Mutations in a nanobody designed against a phage XkdN-like protein

The starting design is a nanobody (VHH) that lies against helices and adjoining loops of a phage XkdN-like protein from Eubacteriales, using CDR2, CDR3, one CDR1 residue and part of its framework. All structures and outcomes described here are computed, and none has been measured. Residues are numbered sequentially along each chain, not by an antibody scheme.

Target, possibly one domain of the protein: MKKATFKDLIAKKKQKEESLHKFKEIEVKSIGKSLIFKKPSDEVMLSVMDDIGTTADTRTITTAYKKLIYRTCETLQDGELQKELEIKDPYDTVDAIFDLSEILTIGEELFEFSGIANVGEEIKNS

Starting nanobody: QVQLQESGGGLVQAGGSLRLSCKASGIVSDIRLMTWYRQAPGKERELVALIWRSGTNYTVDSVKGRFTISRDNVQNTVYLEMNNLKPEDTAVYYCNAFDYATVEVYWGQGTQVTVSS

In CDR1, Arg32 forms a salt bridge with target Glu108. In CDR2, Trp52 rests against target Glu108 and Phe111 and hydrogen-bonds to target Tyr65, while Ser54 hydrogen-bonds to target Glu112. Nanobody Thr56, Asn57 and Tyr58 follow the target loop from Ile116 to Val119. CDR3 covers a largely nonpolar patch that includes target Ile61, Leu100 and Leu104, and framework Tyr37, Leu47 and Trp107 meet the target between Ile52 and Ala56. Each step mutates the best design so far, called the parent, and is compared with it.

The first step, S54T in CDR2, is computed to be unfavorable. The parent's Ser54 hydrogen-bonds to target Glu112. Threonine keeps a hydroxyl but adds a methyl branch, which may crowd the site or turn the hydroxyl away. The variant cannot be placed reliably on the target, so its contacts are unknown, and the starting design remains the parent.

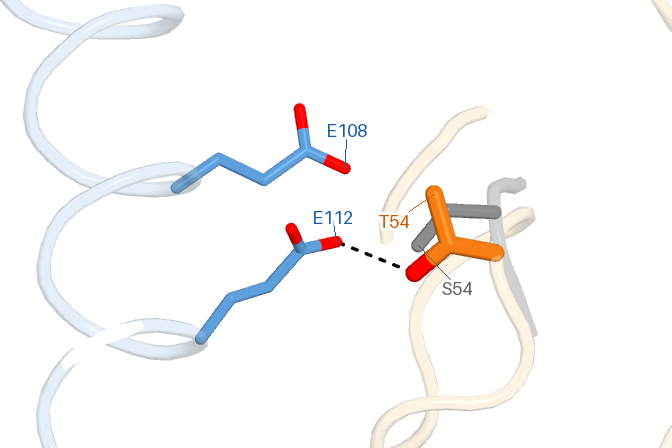
S54T beside target Glu108 and Glu112, with the old side chain in gray, the new one in orange and target residues in blue. Here and below, any dashes link polar atoms that lie close in one sampled model; the text goes by what most predictions agree on, which may be fewer bonds.

W52K with S54Y, both in CDR2, is computed to be strongly unfavorable, and no dependable complex emerges. Lysine could complement the nearby acids, but it lacks the flat ring that Trp52 lays against target Phe111. Tyrosine is much larger than the serine that reaches target Glu112. Either mutation could be responsible, and neither is kept.

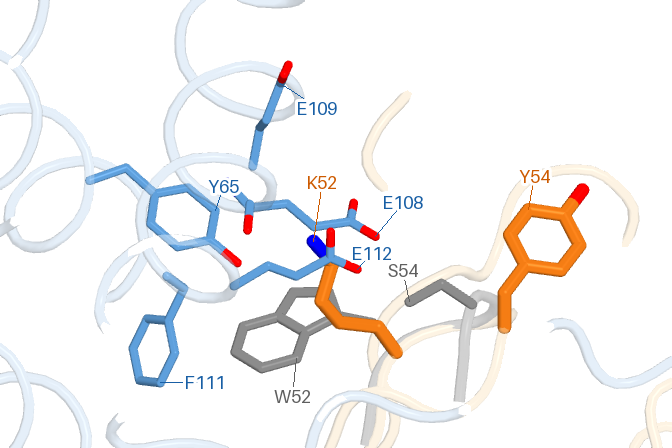
W52K and S54Y, laid onto the parent's pose, with target Tyr65, Glu108, Phe111 and Glu112.

The next step pairs R32E in CDR1 with G55P in CDR2, and the computed effect is strongly unfavorable. Glutamate replaces the salt bridge to target Glu108 with a likely repulsion. Proline restricts the backbone where nanobody Gly55 grazes target Asn118, Gly120 and Ile123. The variant has no well-defined placement and is dropped.

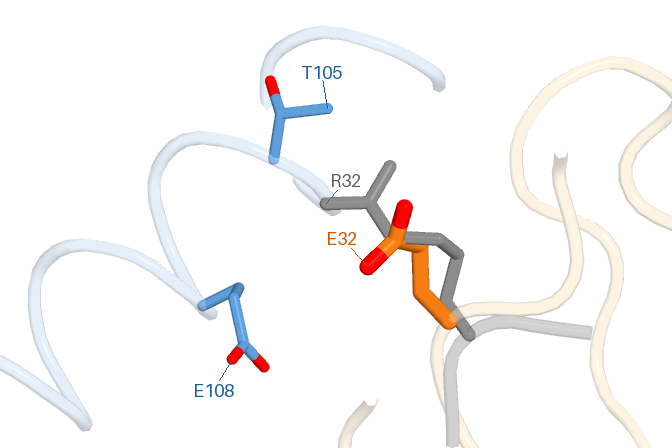
R32E with target Thr105 and Glu108.

R32D combined with Y58S is also computed to be strongly unfavorable. Aspartate again puts a negative charge where the parent pairs with target Glu108. In CDR2, serine removes the ring that lies against target Met49, Ile116 and Ala117. Both losses are plausible causes, but the variant's position is too uncertain to reveal new contacts, and the parent stands.

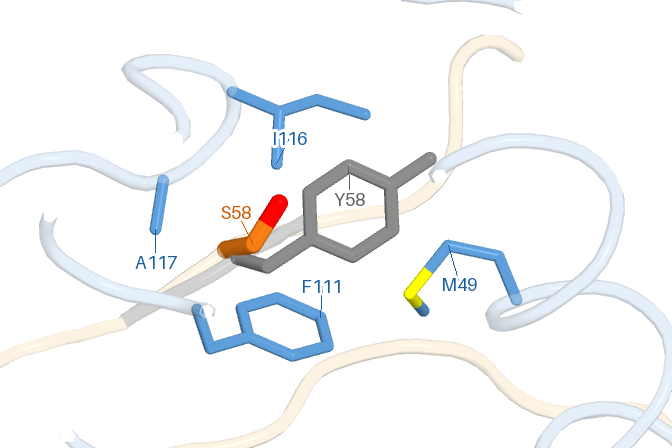
Y58S, laid onto the parent's pose, with target Met49, Phe111, Ile116 and Ala117.

Together, T56W and Y58M in CDR2 and Y100I and V105Q in CDR3 give a strongly unfavorable computed result. Tryptophan adds bulk where Thr56 meets target Glu112 and Val119, and methionine removes the ring beside target Met49. Isoleucine cannot make the hydrogen bond from Tyr100 to target Tyr65, and glutamine makes the contact with target Asp57 and Thr58 more polar. No credible complex is obtained, and the set is discarded without any one mutation being singled out.

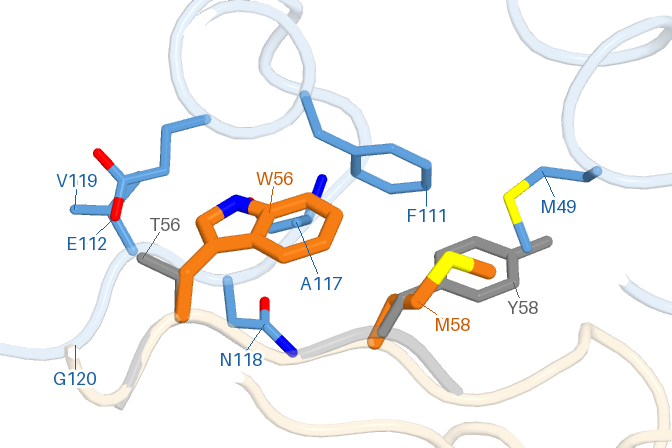
T56W and Y58M, laid onto the parent's pose, with target Met49, Phe111, Glu112 and Ala117 to Gly120.

In CDR3, N96W with F98V is computed to be unfavorable. Nanobody Asn96 only brushes target Ala56, and there may be no room for tryptophan. Valine may be too short to reach target Ile61 and Leu104 as Phe98 does. These explanations are tentative because the variant's placement is uncertain. The parent is retained.

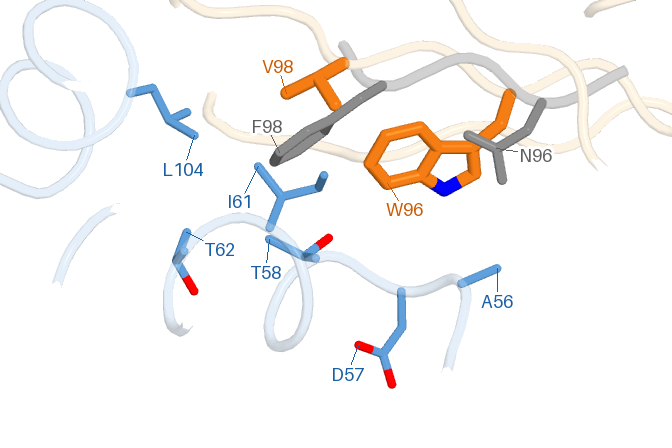
F98V and N96W with target Ala56, Asp57, Thr58, Ile61, Thr62 and Leu104.

R32P, made alone, is computed to be strongly unfavorable and is not kept. The salt bridge to target Glu108 cannot form, and the nanobody has no convincing position on the target. This shows that position 32 matters in the model, although proline may distort CDR1 as well as remove the charge.

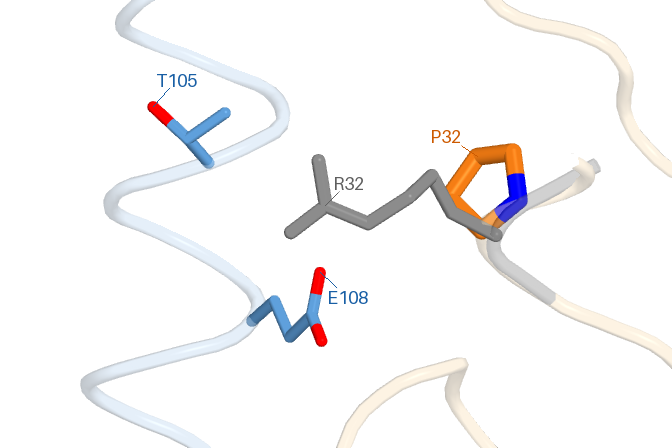
R32P, laid onto the parent's pose, with target Thr105 and Glu108.

L50V in CDR2 with Y100R in CDR3 is computed to be roughly neutral. Nanobody residue 50 makes only glancing contact with target Met49 before and after. Arg100 stays against target Leu104 and trades the tyrosine's hydrogen bond to target Tyr65 for a salt bridge with target Glu108. Nanobody Thr56 also loses contact with target Val119. Gains and losses appear to balance, and the parent is unchanged.

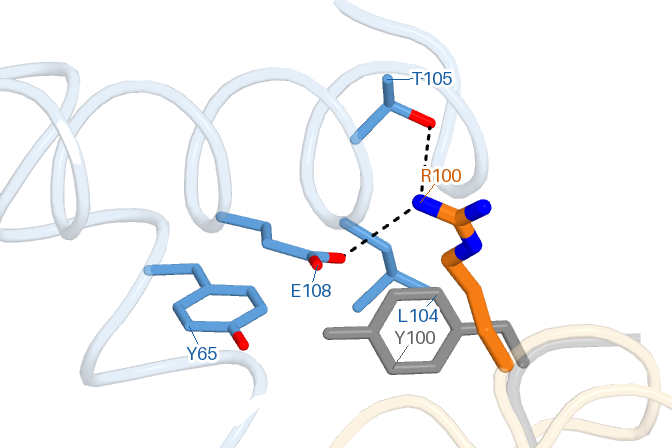
Y100R with target Tyr65, Leu104, Thr105 and Glu108.

The CDR2 pair W52F and N57T is computed to be favorable. Phe52 gives up the hydrogen bond to target Tyr65 but keeps a ring against target Glu108 and Phe111, and also touches Glu112. Thr57 lacks the asparagine's hydrogen bonds to target Asn118 and only skims Ala117, and nanobody Thr56 leaves target Val119. However, nanobody Leu50 now reaches target Phe111, and Tyr100 lies against target Glu108 and hydrogen-bonds to it. The smaller ring may let its neighbors settle closer to the helix, though the two mutations are not separated. This variant becomes the parent.

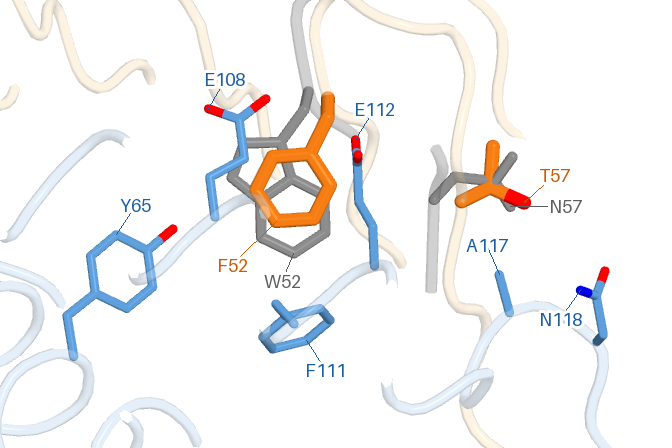
W52F and N57T with target Tyr65, Glu108, Phe111, Glu112, Ala117 and Asn118.

The following step combines V28I, R53K, F98L and V105L, and its computed effect is favorable. Nanobody residues 28 in CDR1 and 53 in CDR2 have no persistent target contact in either form. In CDR3, Leu98 preserves the contacts with target Ile61 and Leu104, while Leu105 keeps target Asp57 and extends to Ile61. Nanobody Tyr100 gains target Thr105, although Leu50 loses target Phe111 and framework Arg45 loses a hydrogen bond to the backbone of target Thr54. Better nonpolar coverage of target Ile61 is a reasonable explanation, but credit belongs to the set, and all four are carried forward.

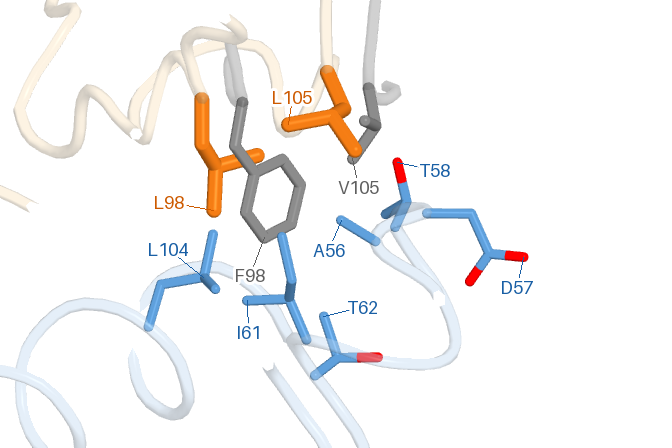
V105L and F98L with target Ala56, Asp57, Thr58, Ile61, Thr62 and Leu104.

F52L, G55F, Y58L and L98Y are jointly computed to be strongly unfavorable. The leucines remove the CDR2 rings that meet target Phe111 and Met49. Phenylalanine adds bulk where Gly55 passes target Ile123, and tyrosine brings a larger, hydroxyl-bearing side chain to target Ile61 and Leu104. With no trustworthy complex to inspect, the cause remains open. None is kept.

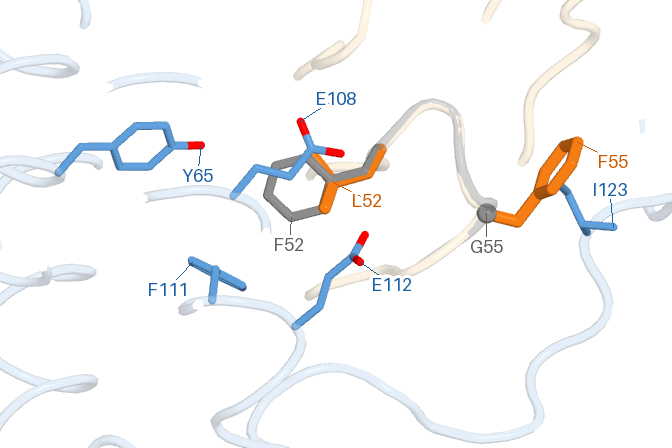
F52L and G55F, laid onto the parent's pose, with target Tyr65, Glu108, Phe111, Glu112 and Ile123.

A strongly unfavorable result is computed for S54W, G55Q, T56V and Y100N. The first two enlarge small CDR2 residues near target Glu112 and Ile123, and valine removes a hydroxyl beside target Glu112. Asparagine is probably too short to replace Tyr100, which now hydrogen-bonds to target Tyr65 and Glu108 while covering Leu104 and Thr105. The variant's placement is unresolved, and the parent stays.

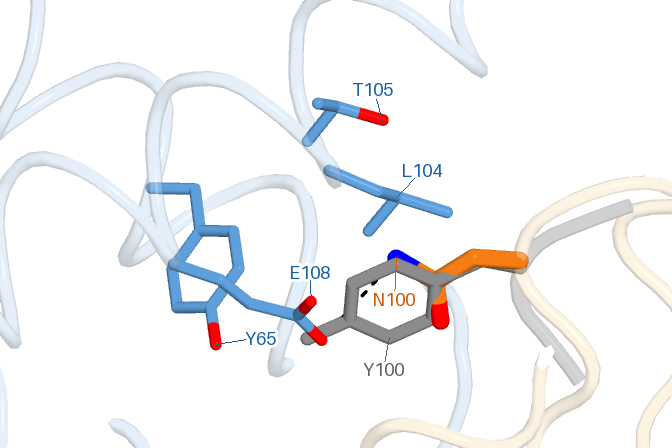
Y100N with target Tyr65, Leu104, Thr105 and Glu108.

R32K with G55V is computed to be strongly unfavorable and is set aside. Lys32 retains the positive charge but loses the salt bridge, only brushing target Thr105 and Glu108. Val55 gains contacts with target Gly120, Glu121 and Glu122, including a main-chain hydrogen bond to Gly120. Added contact is therefore not enough. Arginine's longer reach and broad guanidinium group may be needed, or valine may strain the CDR2 turn.

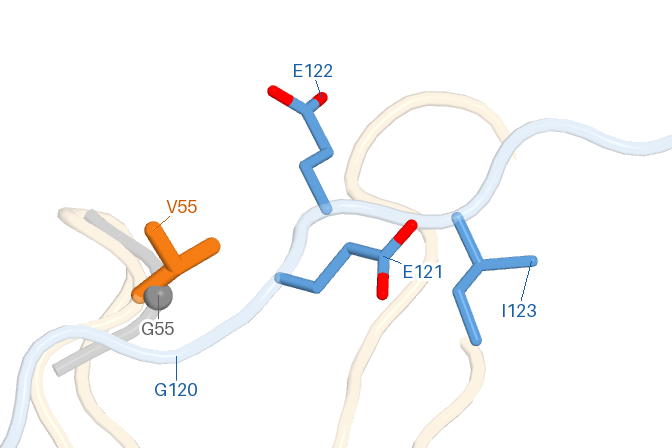
G55V with target Gly120, Glu121, Glu122 and Ile123.

For F52L, N96D, Y100N and L105Y, the computed outcome is strongly unfavorable. The nanobody loses both rings that lie against target Glu108, gains a charge near target Ala56, and puts a larger residue against target Asp57 and Ile61. The model cannot position it with confidence or apportion the loss, and the parent is retained.

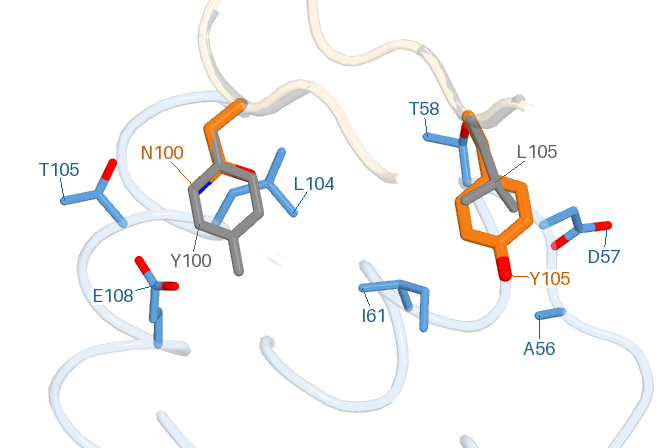
Y100N and L105Y with target Ala56, Asp57, Thr58, Ile61, Leu104, Thr105 and Glu108.

T102D, alone in CDR3, is computed to be favorable. Neither threonine nor aspartate makes lasting contact with the target, so direct contacts do not explain the gain. Elsewhere, nanobody Arg45 gains a hydrogen bond to the backbone of target Thr55, the backbone of Leu105 gains one to target Thr58, and Tyr37 leaves target Ala56. An indirect effect on the shape of CDR3 is possible. The variant becomes the parent.

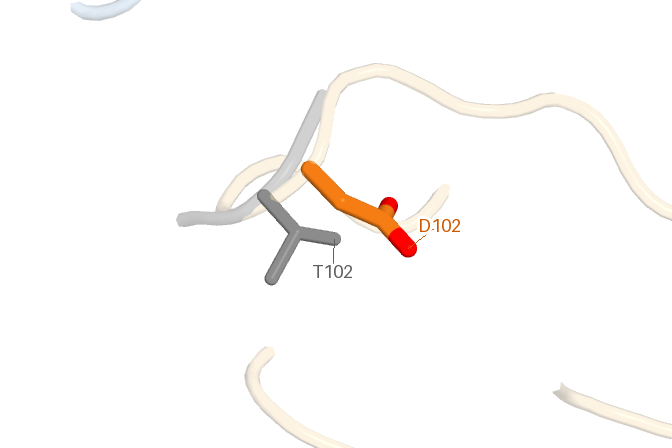
T102D, with no target residue near enough to be drawn.

L98F with L105F in CDR3 is computed to be strongly unfavorable. Phe98 touches target Leu104 as well as Ile61. Phe105 spreads over target Ala56, Asp57, Thr58 and Ile61 but loses the backbone hydrogen bond to Thr58, and the framework contacts between target Gly53 and Ala56 rearrange. Since the starting design accommodates Phe98, the problem may be Phe105, or two rings crowding around target Ile61. The pair is not kept.

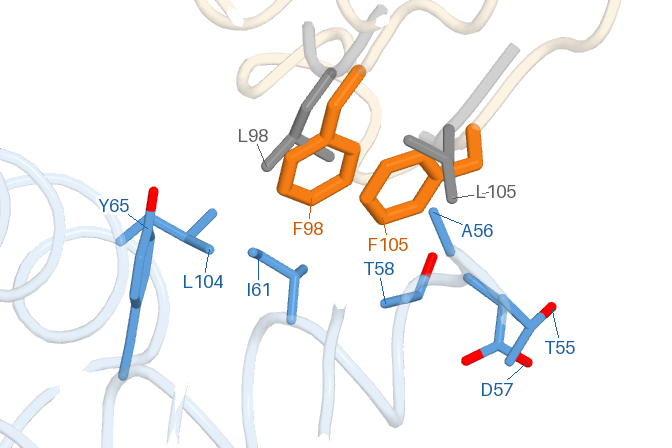
L105F and L98F with target Thr55 to Thr58, Ile61, Tyr65 and Leu104.

The best design overall is the parent produced by T102D. It carries V28I, W52F, R53K, N57T, F98L, T102D and V105L, and is computed to be much more favorable than the start, with moderate confidence in its interface. In its model, nanobody Gly55 and Thr57 form main-chain hydrogen bonds with target Gly120 and Asn118, and framework Ser70 and Asn73 reach target Glu121 and Glu122.

Final nanobody: QVQLQESGGGLVQAGGSLRLSCKASGIISDIRLMTWYRQAPGKERELVALIFKSGTTYTVDSVKGRFTISRDNVQNTVYLEMNNLKPEDTAVYYCNALDYADVELYWGQGTQVTVSS

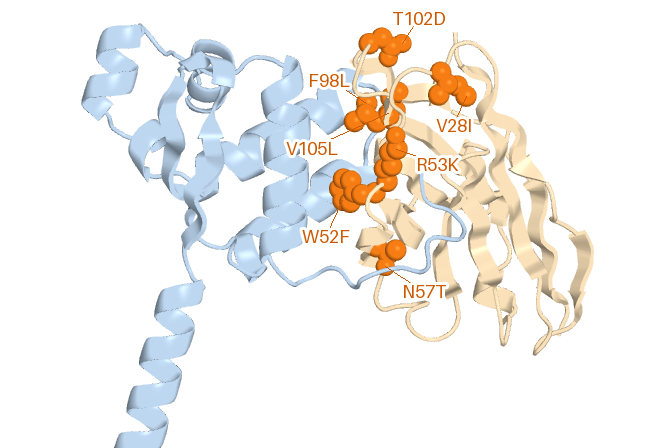
The whole final complex, with the target in pale blue, the nanobody in pale orange and side chains that differ from the start as orange spheres.

For this target, the predictions favor a nanobody with arginine at 32 to pair with target Glu108, serine at 54 to hydrogen-bond to target Glu112, and aromatic rings at 52 and 58 over target Phe111, Met49 and Ile116. Position 100 suits a long side chain that covers target Leu104 and offers a polar tip: tyrosine is retained, and arginine appears tolerated. The best combination has phenylalanine at 52, leucines at 98 and 105 around target Ile61 and Thr58, and aspartate at 102, outside the interface. The predictions argue against replacing Arg32, enlarging Ser54 or Gly55, removing the rings at 52 and 58, shortening residue 100, or placing an aromatic residue at 105. Most of these cautions rest on combined mutations, and only those for positions 32 and 54 are supported by a mutation made alone.